A binder at this site on the bacterial TfoX N-terminal domain-containing protein faces a mixed surface. Its strands and loops set aromatic rings and flexible methionines beside charged side chains, so the problem is to cover nonpolar groups without stranding charges away from water.

Target sequence: MPYNAILADQLRPFLLPRKGVTEKSMFGGIAFLINGNMCVGVWKEFLILRMDVVDTPTLLKKPGIRPMDITGKPMRGWLMVEPKGYGNDEELFPLVEQAFGYAAGLPAKSGSGSK

The starting design is a helical minibinder of 86 residues: HFRRLTKEEQEQVKKDSFGFGLLLGELTPDYPEARRLWDELSRAFKALEAGEGDGDNHERIAIAARKIRRLQRRSLEFYEAVMRAQ

The two are predicted to dock like this:
Amino acid sequence: MPYNAILADQLRPFLLPRKGVTEKSMFGGIAFLINGNMCVGVWKEFLILRMDVVDTPTLLKKPGIRPMDITGKPMRGWLMVEPKGYGNDEELFPLVEQAFGYAAGLPAKSGSGSK
Amino acid sequence: HFRRLTKEEQEQVKKDSFGFGLLLGELTPDYPEARRLWDELSRAFKALEAGEGDGDNHERIAIAARKIRRLQRRSLEFYEAVMRAQ
């Protein structure tokens, strides 16, 4: 199984209606972007979060949250969440909202093509 | 000459490529060689998973993955430098 389809199906109605949000598939995972900036992703059973670096020490204290090290070592500002850390809506959606708010505040990216 | 990739090796390459895709999203569009290699790896995996399991796809994945892993380390170092300047 490439990624948690149930988690992805929970995220889509929460994020996709928002202006500027797109979804992108990549190497057995999925990413949600706001104005071209990734905010959350799903890879295998993990929720991937992009956060303000200053918030990550507090978030890392929560059960099931750890540094995102898919790249071979931890990336500052990126977190992985195990199922026990997002397994109910009261845990999942506040994390997603926080990540979205951070990314939505970043300068928009337009890739190679303008809109 | 390349042997077939095990399932574990294929999963490791997918993991590395997903992580590299995240880094490409943070880097400027001026990284076309890295994007080209990433796209080549994506095509090779799609062909392999579609049951086109000739030895050429395993070799293409192995070669592209080695090149991407080297670029990924450089890209991560650049990302970390940018983050420290914040």

All structures and binding changes here are computational predictions, unconfirmed by measurement. Each trial mutates the best binder so far, called the reference, and is compared with it.

## Trial 1: positions 16 and 18

Checked in silico, D16->S with F18->L looks like a downgrade. Helix 1 gives up a negative charge and an aromatic ring. Neither the start nor the variant can be placed reliably on the target, so contacts cannot explain the result.

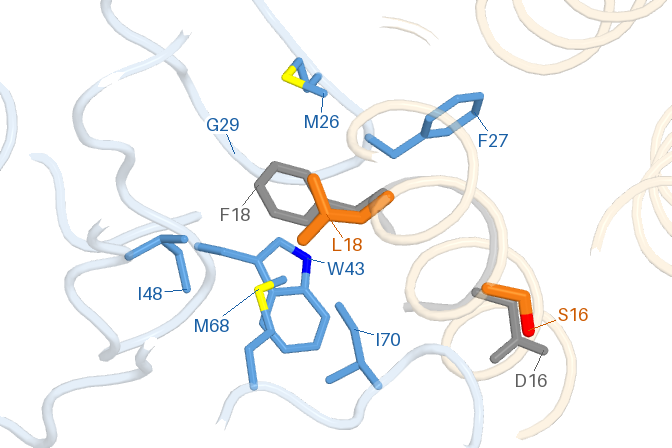
D16->S and F18->L, old side chains in gray and new in orange, with target residues including F27, W43 and I70 in blue. Here and below, any dashes link polar atoms that lie close in one sampled model; the text follows the consensus of the predictions, so the two can differ.

## Trial 2: positions 22 and 42

The variant with L22->N and S42->M is predicted to perform worse than the reference. Helix 1 trades a nonpolar side chain for an amide, while helix 2 gains a methionine. The binding arrangement remains uncertain, as does the cause.

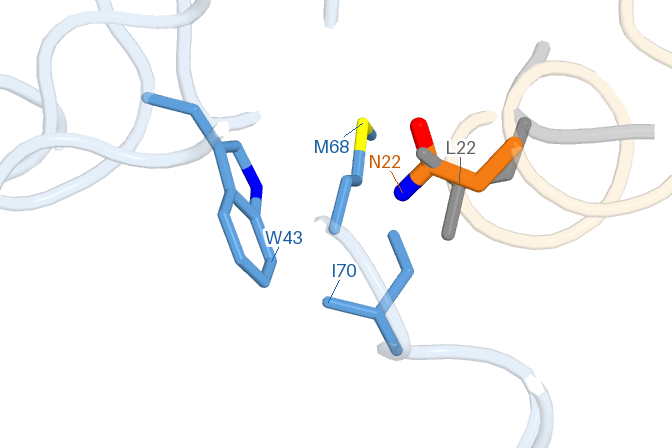
L22->N with target W43, M68 and I70, the old binder overlaid on the new pose.

## Trial 3: positions 79 and 84

Introduced into helix 3, Y79->L and R84->Y are a predicted setback. One ring is removed and another replaces a positive charge, with no dependable interface to interpret.

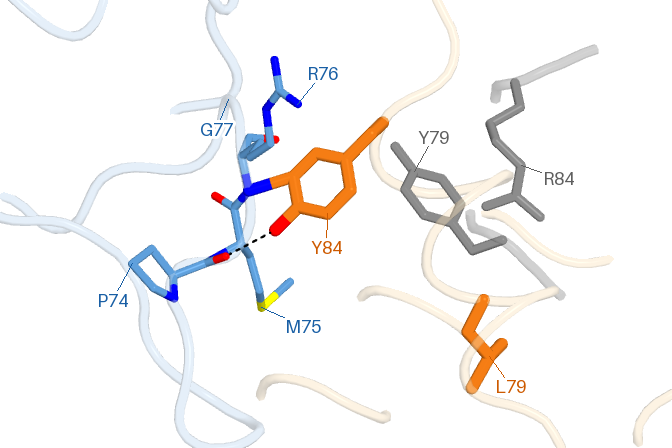
Y79->L and R84->Y with target P74, M75 and R76, the old binder overlaid on the new pose.

## Trial 4: positions 18 and 79

In the model, F18->Q with Y79->Q looks like a downgrade. Aromatic residues in helices 1 and 3 become polar amides. Losing nonpolar surface may matter, but the placement is too uncertain to say.

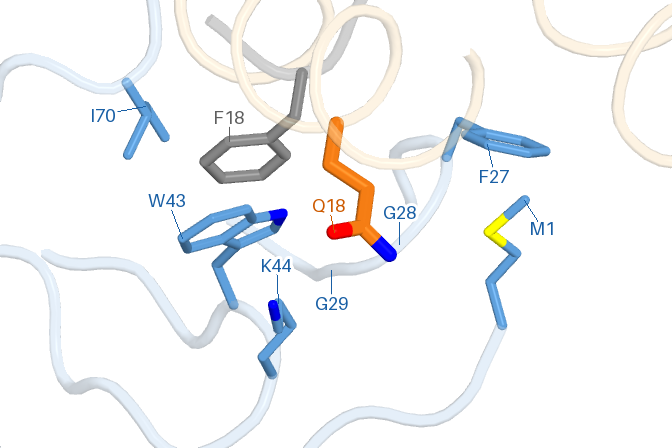
F18->Q with target F27, W43 and I70.

## Trial 5: positions 18 and 72

The variant with F18->I in helix 1 and Q72->K in helix 3 is expected to perform worse, and still has no trustworthy pose. Every replacement of binder F18 has fared worse, hinting that its ring is useful, though each has a companion mutation. The start remains the reference.

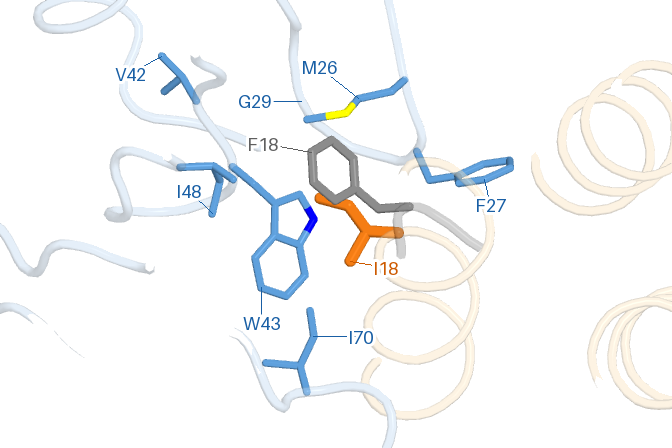
F18->I with target M26, F27 and W43.

## Trial 6: positions 30 and 38

Together, D30->E and W38->Y are a predicted improvement, and both are carried forward. Contacts can now be read: binder Y38, in helix 2, rests against target F27, while binder E30, in helix 1, finds no lasting partner. The smaller ring may fit that target loop better, but neither mutation is tested alone.

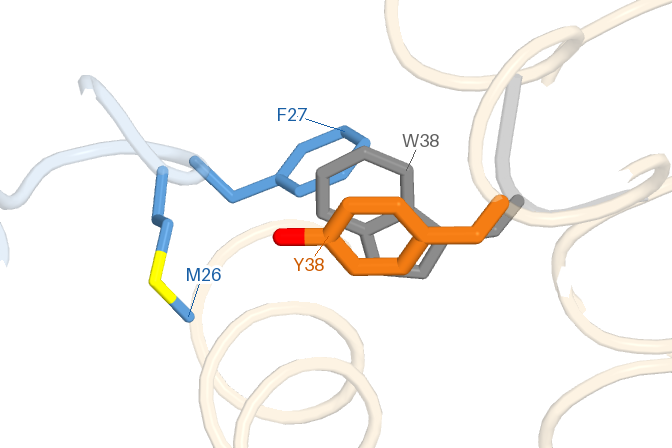
W38->Y with target M26 and F27.

## Trial 7: positions 25 and 72

Checked computationally, G25->Q with Q72->K looks like a large upgrade, and becomes the reference. In helix 1, G25 makes a backbone hydrogen bond to target K109; Q25 instead lies against target K24 and hydrogen bonds to it. Binder position 72 only grazes target T71, before and after.

The binder also shifts. Its E11 gains a salt bridge to target K44, its F18 moves from target I70 to M68, and its F20 takes up I70. Binder K14 and L23 leave target F27 and T71, respectively. The gain may reflect this reseating as much as any one bond.

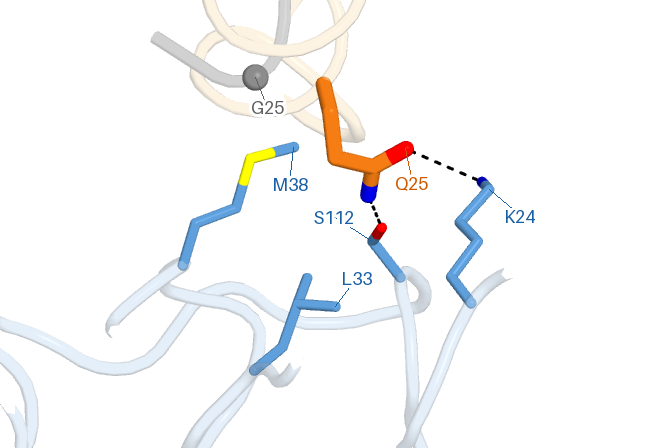
G25->Q with target K24, L33 and M38.

## Trial 8: positions 15 and 38

The variant with K15->V and Y38->V is predicted to perform far worse than the reference. Binder position 15 keeps its contact with target W43. However, Y38 spans target K24, M26 and F27, whereas valine scarcely reaches F27, and binder Q25 loses its hydrogen bond. Lost ring coverage is a plausible cause, which a new salt bridge from binder E80 to target K73 does not offset.

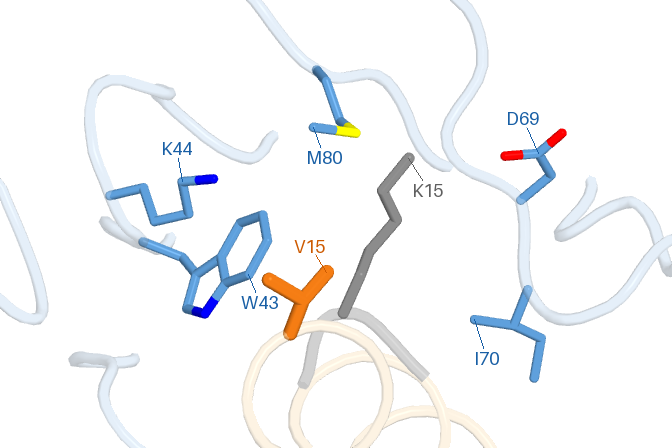
K15->V with target W43, D69 and M80.

## Trial 9: positions 2 and 20

Introduced into this binder, F2->W and F20->L are a computed improvement, and both are kept. Position 2, in a loop, has no persistent target contact either way. L20 meets target I70, as F20 does.

Binder K15, Q25 and E26 gain packing against target M68, M26 and N37, respectively, while binder F18 leaves target M68 and binder L22 leaves target M26. The smaller leucine may let helix 1 settle differently. Binder Q25 also loses its hydrogen bond to target K24, so that bond appears dispensable.

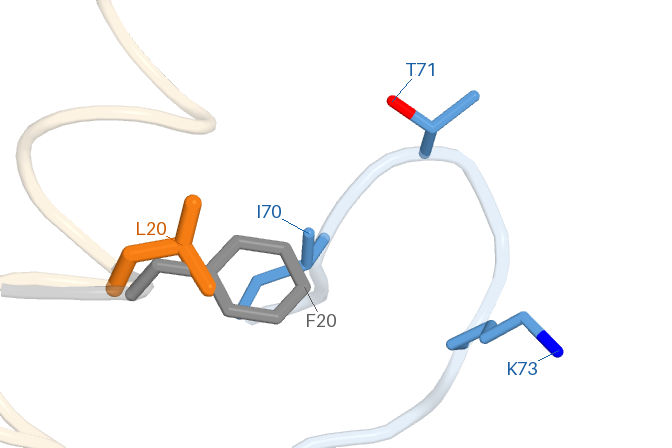
F20->L with target I70, T71 and K73.

## Trial 10: positions 15 and 20

In silico, K15->A with L20->M looks like a downgrade. Binder K15 now lies against target W43, M68 and M80, and engages target D69 through a salt bridge and a hydrogen bond to its backbone. Lysine suits such a spot, having a nonpolar stem and a charged tip. Alanine touches only target W43 and I70. Meanwhile, position 20 moves from target I70 to T71, and binder D16 loses contacts with that loop. Either mutation could be responsible.

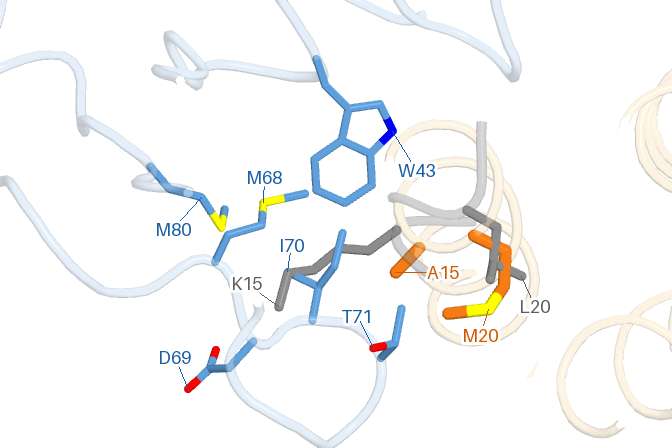
K15->A and L20->M with target W43, D69, I70 and T71.

## Trial 11: positions 26 and 41

Against the target, the variant with E26->R and L41->V is expected to perform worse. Binder E26, in helix 1, forms a salt bridge with target R50 and a hydrogen bond to the backbone of target M38. Arginine loses both and puts a positive charge beside R50, although it makes a backbone hydrogen bond to target K109. Binder V41 still touches target F27, so charge reversal seems the likelier cause.

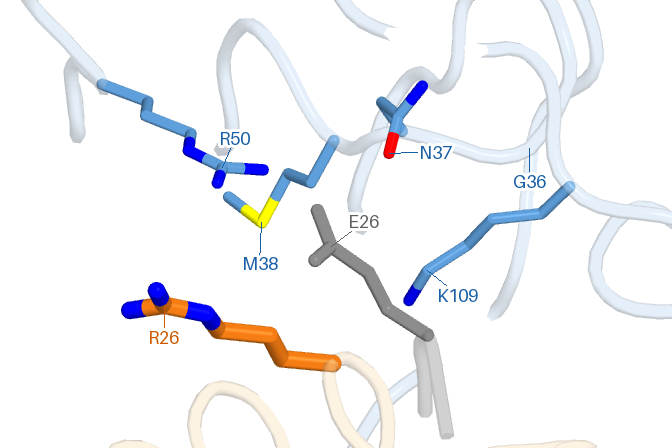
E26->R with target M38, R50 and K109.

## Trial 12: positions 11 and 17

Placed in helix 1, E11->V and S17->E are a large predicted setback. Valine loses the packing and salt bridge with target K44. E17 keeps serine's contact with target F27 and adds a hydrogen bond to target W43, but binder K15 loses part of its hold on target M68 and D69. The broken charge pair, or the cost of setting a carboxylate among aromatic rings, could outweigh the new bond.

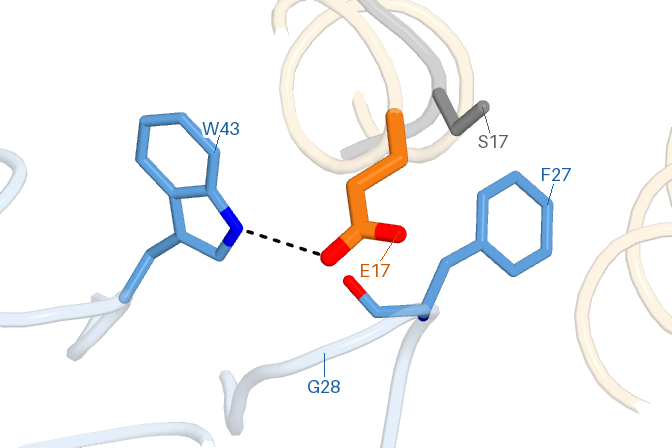
S17->E with target F27, G28 and W43.

## Trial 13: positions 38 and 42

As modelled, Y38->F with S42->K looks like a wash, and the reference stays. Both positions still touch target F27. Position 38 loses target K24, binder F18 loses target F27, and binder K15 loses its hydrogen bond to the target D69 backbone. Unless K42 compensates, these contacts and the tyrosine hydroxyl seem to matter little.

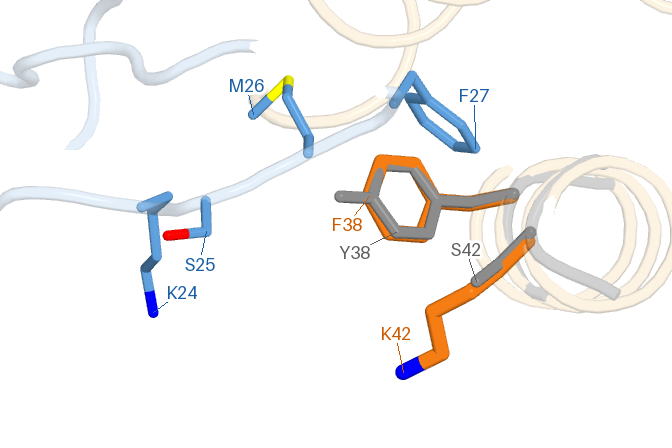
Y38->F and S42->K with target K24, M26 and F27.

## Trial 14: positions 26 and 45

The variant with E26->G and F45->L is computed to perform worse than the reference. Glycine makes only a backbone hydrogen bond to target K109, with no side chain to pair with target R50. In helix 2, L45 keeps target F27 but loses G28. No like charge is introduced here, so simply losing the glutamate may be costly, though the missing ring could contribute.

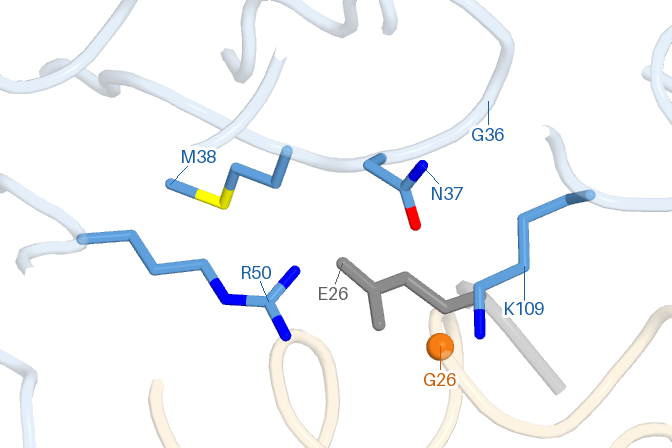
E26->G with target N37, M38, R50 and K109.

## Trial 15: positions 38 and 76

Together, Y38->K and L76->A are a predicted setback. K38 keeps target F27 but not K24. In helix 3, alanine gives up leucine's packing against target I70 and K73. Since binder F38 also loses target K24 without evident cost, the missing ring or the shortened position 76 is the likelier explanation.

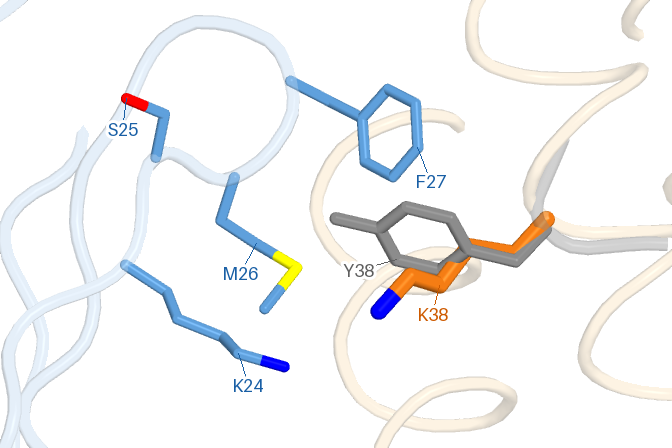
Y38->K with target K24, M26 and F27.

## Trial 16: positions 26 and 42

Checked in silico, E26->L with S42->L looks like a large downgrade. L26 reaches target W78 and makes a backbone hydrogen bond to target K109, but forfeits the polar links to target R50 and M38. Position 42 stays against target F27. The binder shifts, and its E11 and K15 lose some contacts. This fits an anchoring role for E26, though L42 may share responsibility.

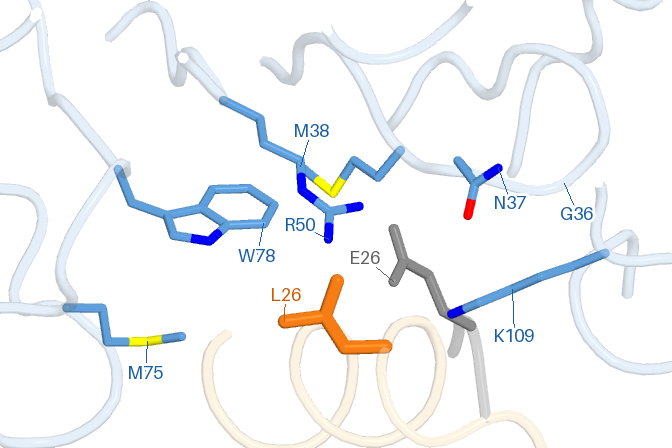
E26->L with target M38, R50, W78 and K109.

## What the target wants

The best design is the reference from trial 9, carrying F2->W, F20->L, G25->Q, D30->E, W38->Y and Q72->K. It is predicted to bind far better than the start, with a confidently modelled interface.

Final sequence: HWRRLTKEEQEQVKKDSFGLGLLLQELTPEYPEARRLYDELSRAFKALEAGEGDGDNHERIAIAARKIRRLKRRSLEFYEAVMRAQ

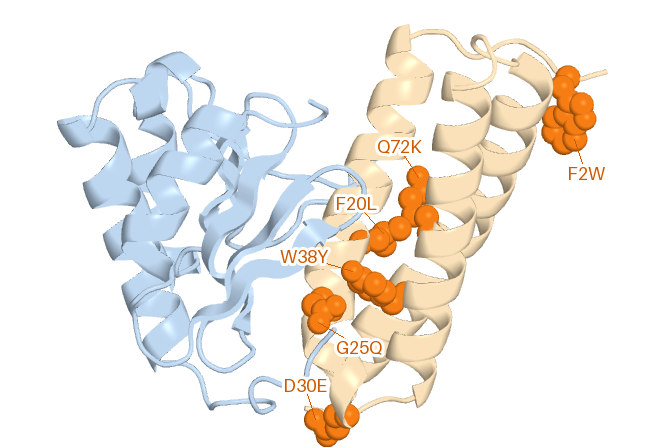
The final complex, with the target in pale blue, the binder in pale orange and side chains that differ from the start as orange spheres.

The predictions favor a binder whose helix 1 carries most of the interface. In its nonpolar middle, F18 meets target M26, F27 and W43, L20 and L23 cover target I70, and L22 meets target M38, M75 and W78. Complementary charges flank this patch: binder E11, K15 and E26 pair with target K44, D69 and R50, respectively. Binder D16 hydrogen bonds to target T71, and binder Q25 lies along target K24, M26 and M38.

Helix 2 surrounds target F27 with Y38, L41, S42 and F45, and a single aromatic ring appears best at position 38. Helix 3 adds K72 and L76 against target I70.

Because mutations come in pairs, these preferences are inferences. The predictions argue against replacing binder E26, whether with a positive, nonpolar or minimal residue, and against removing the rings at 18 and 38 or shortening K15. They also disfavor losing E11 while adding an acid at 17.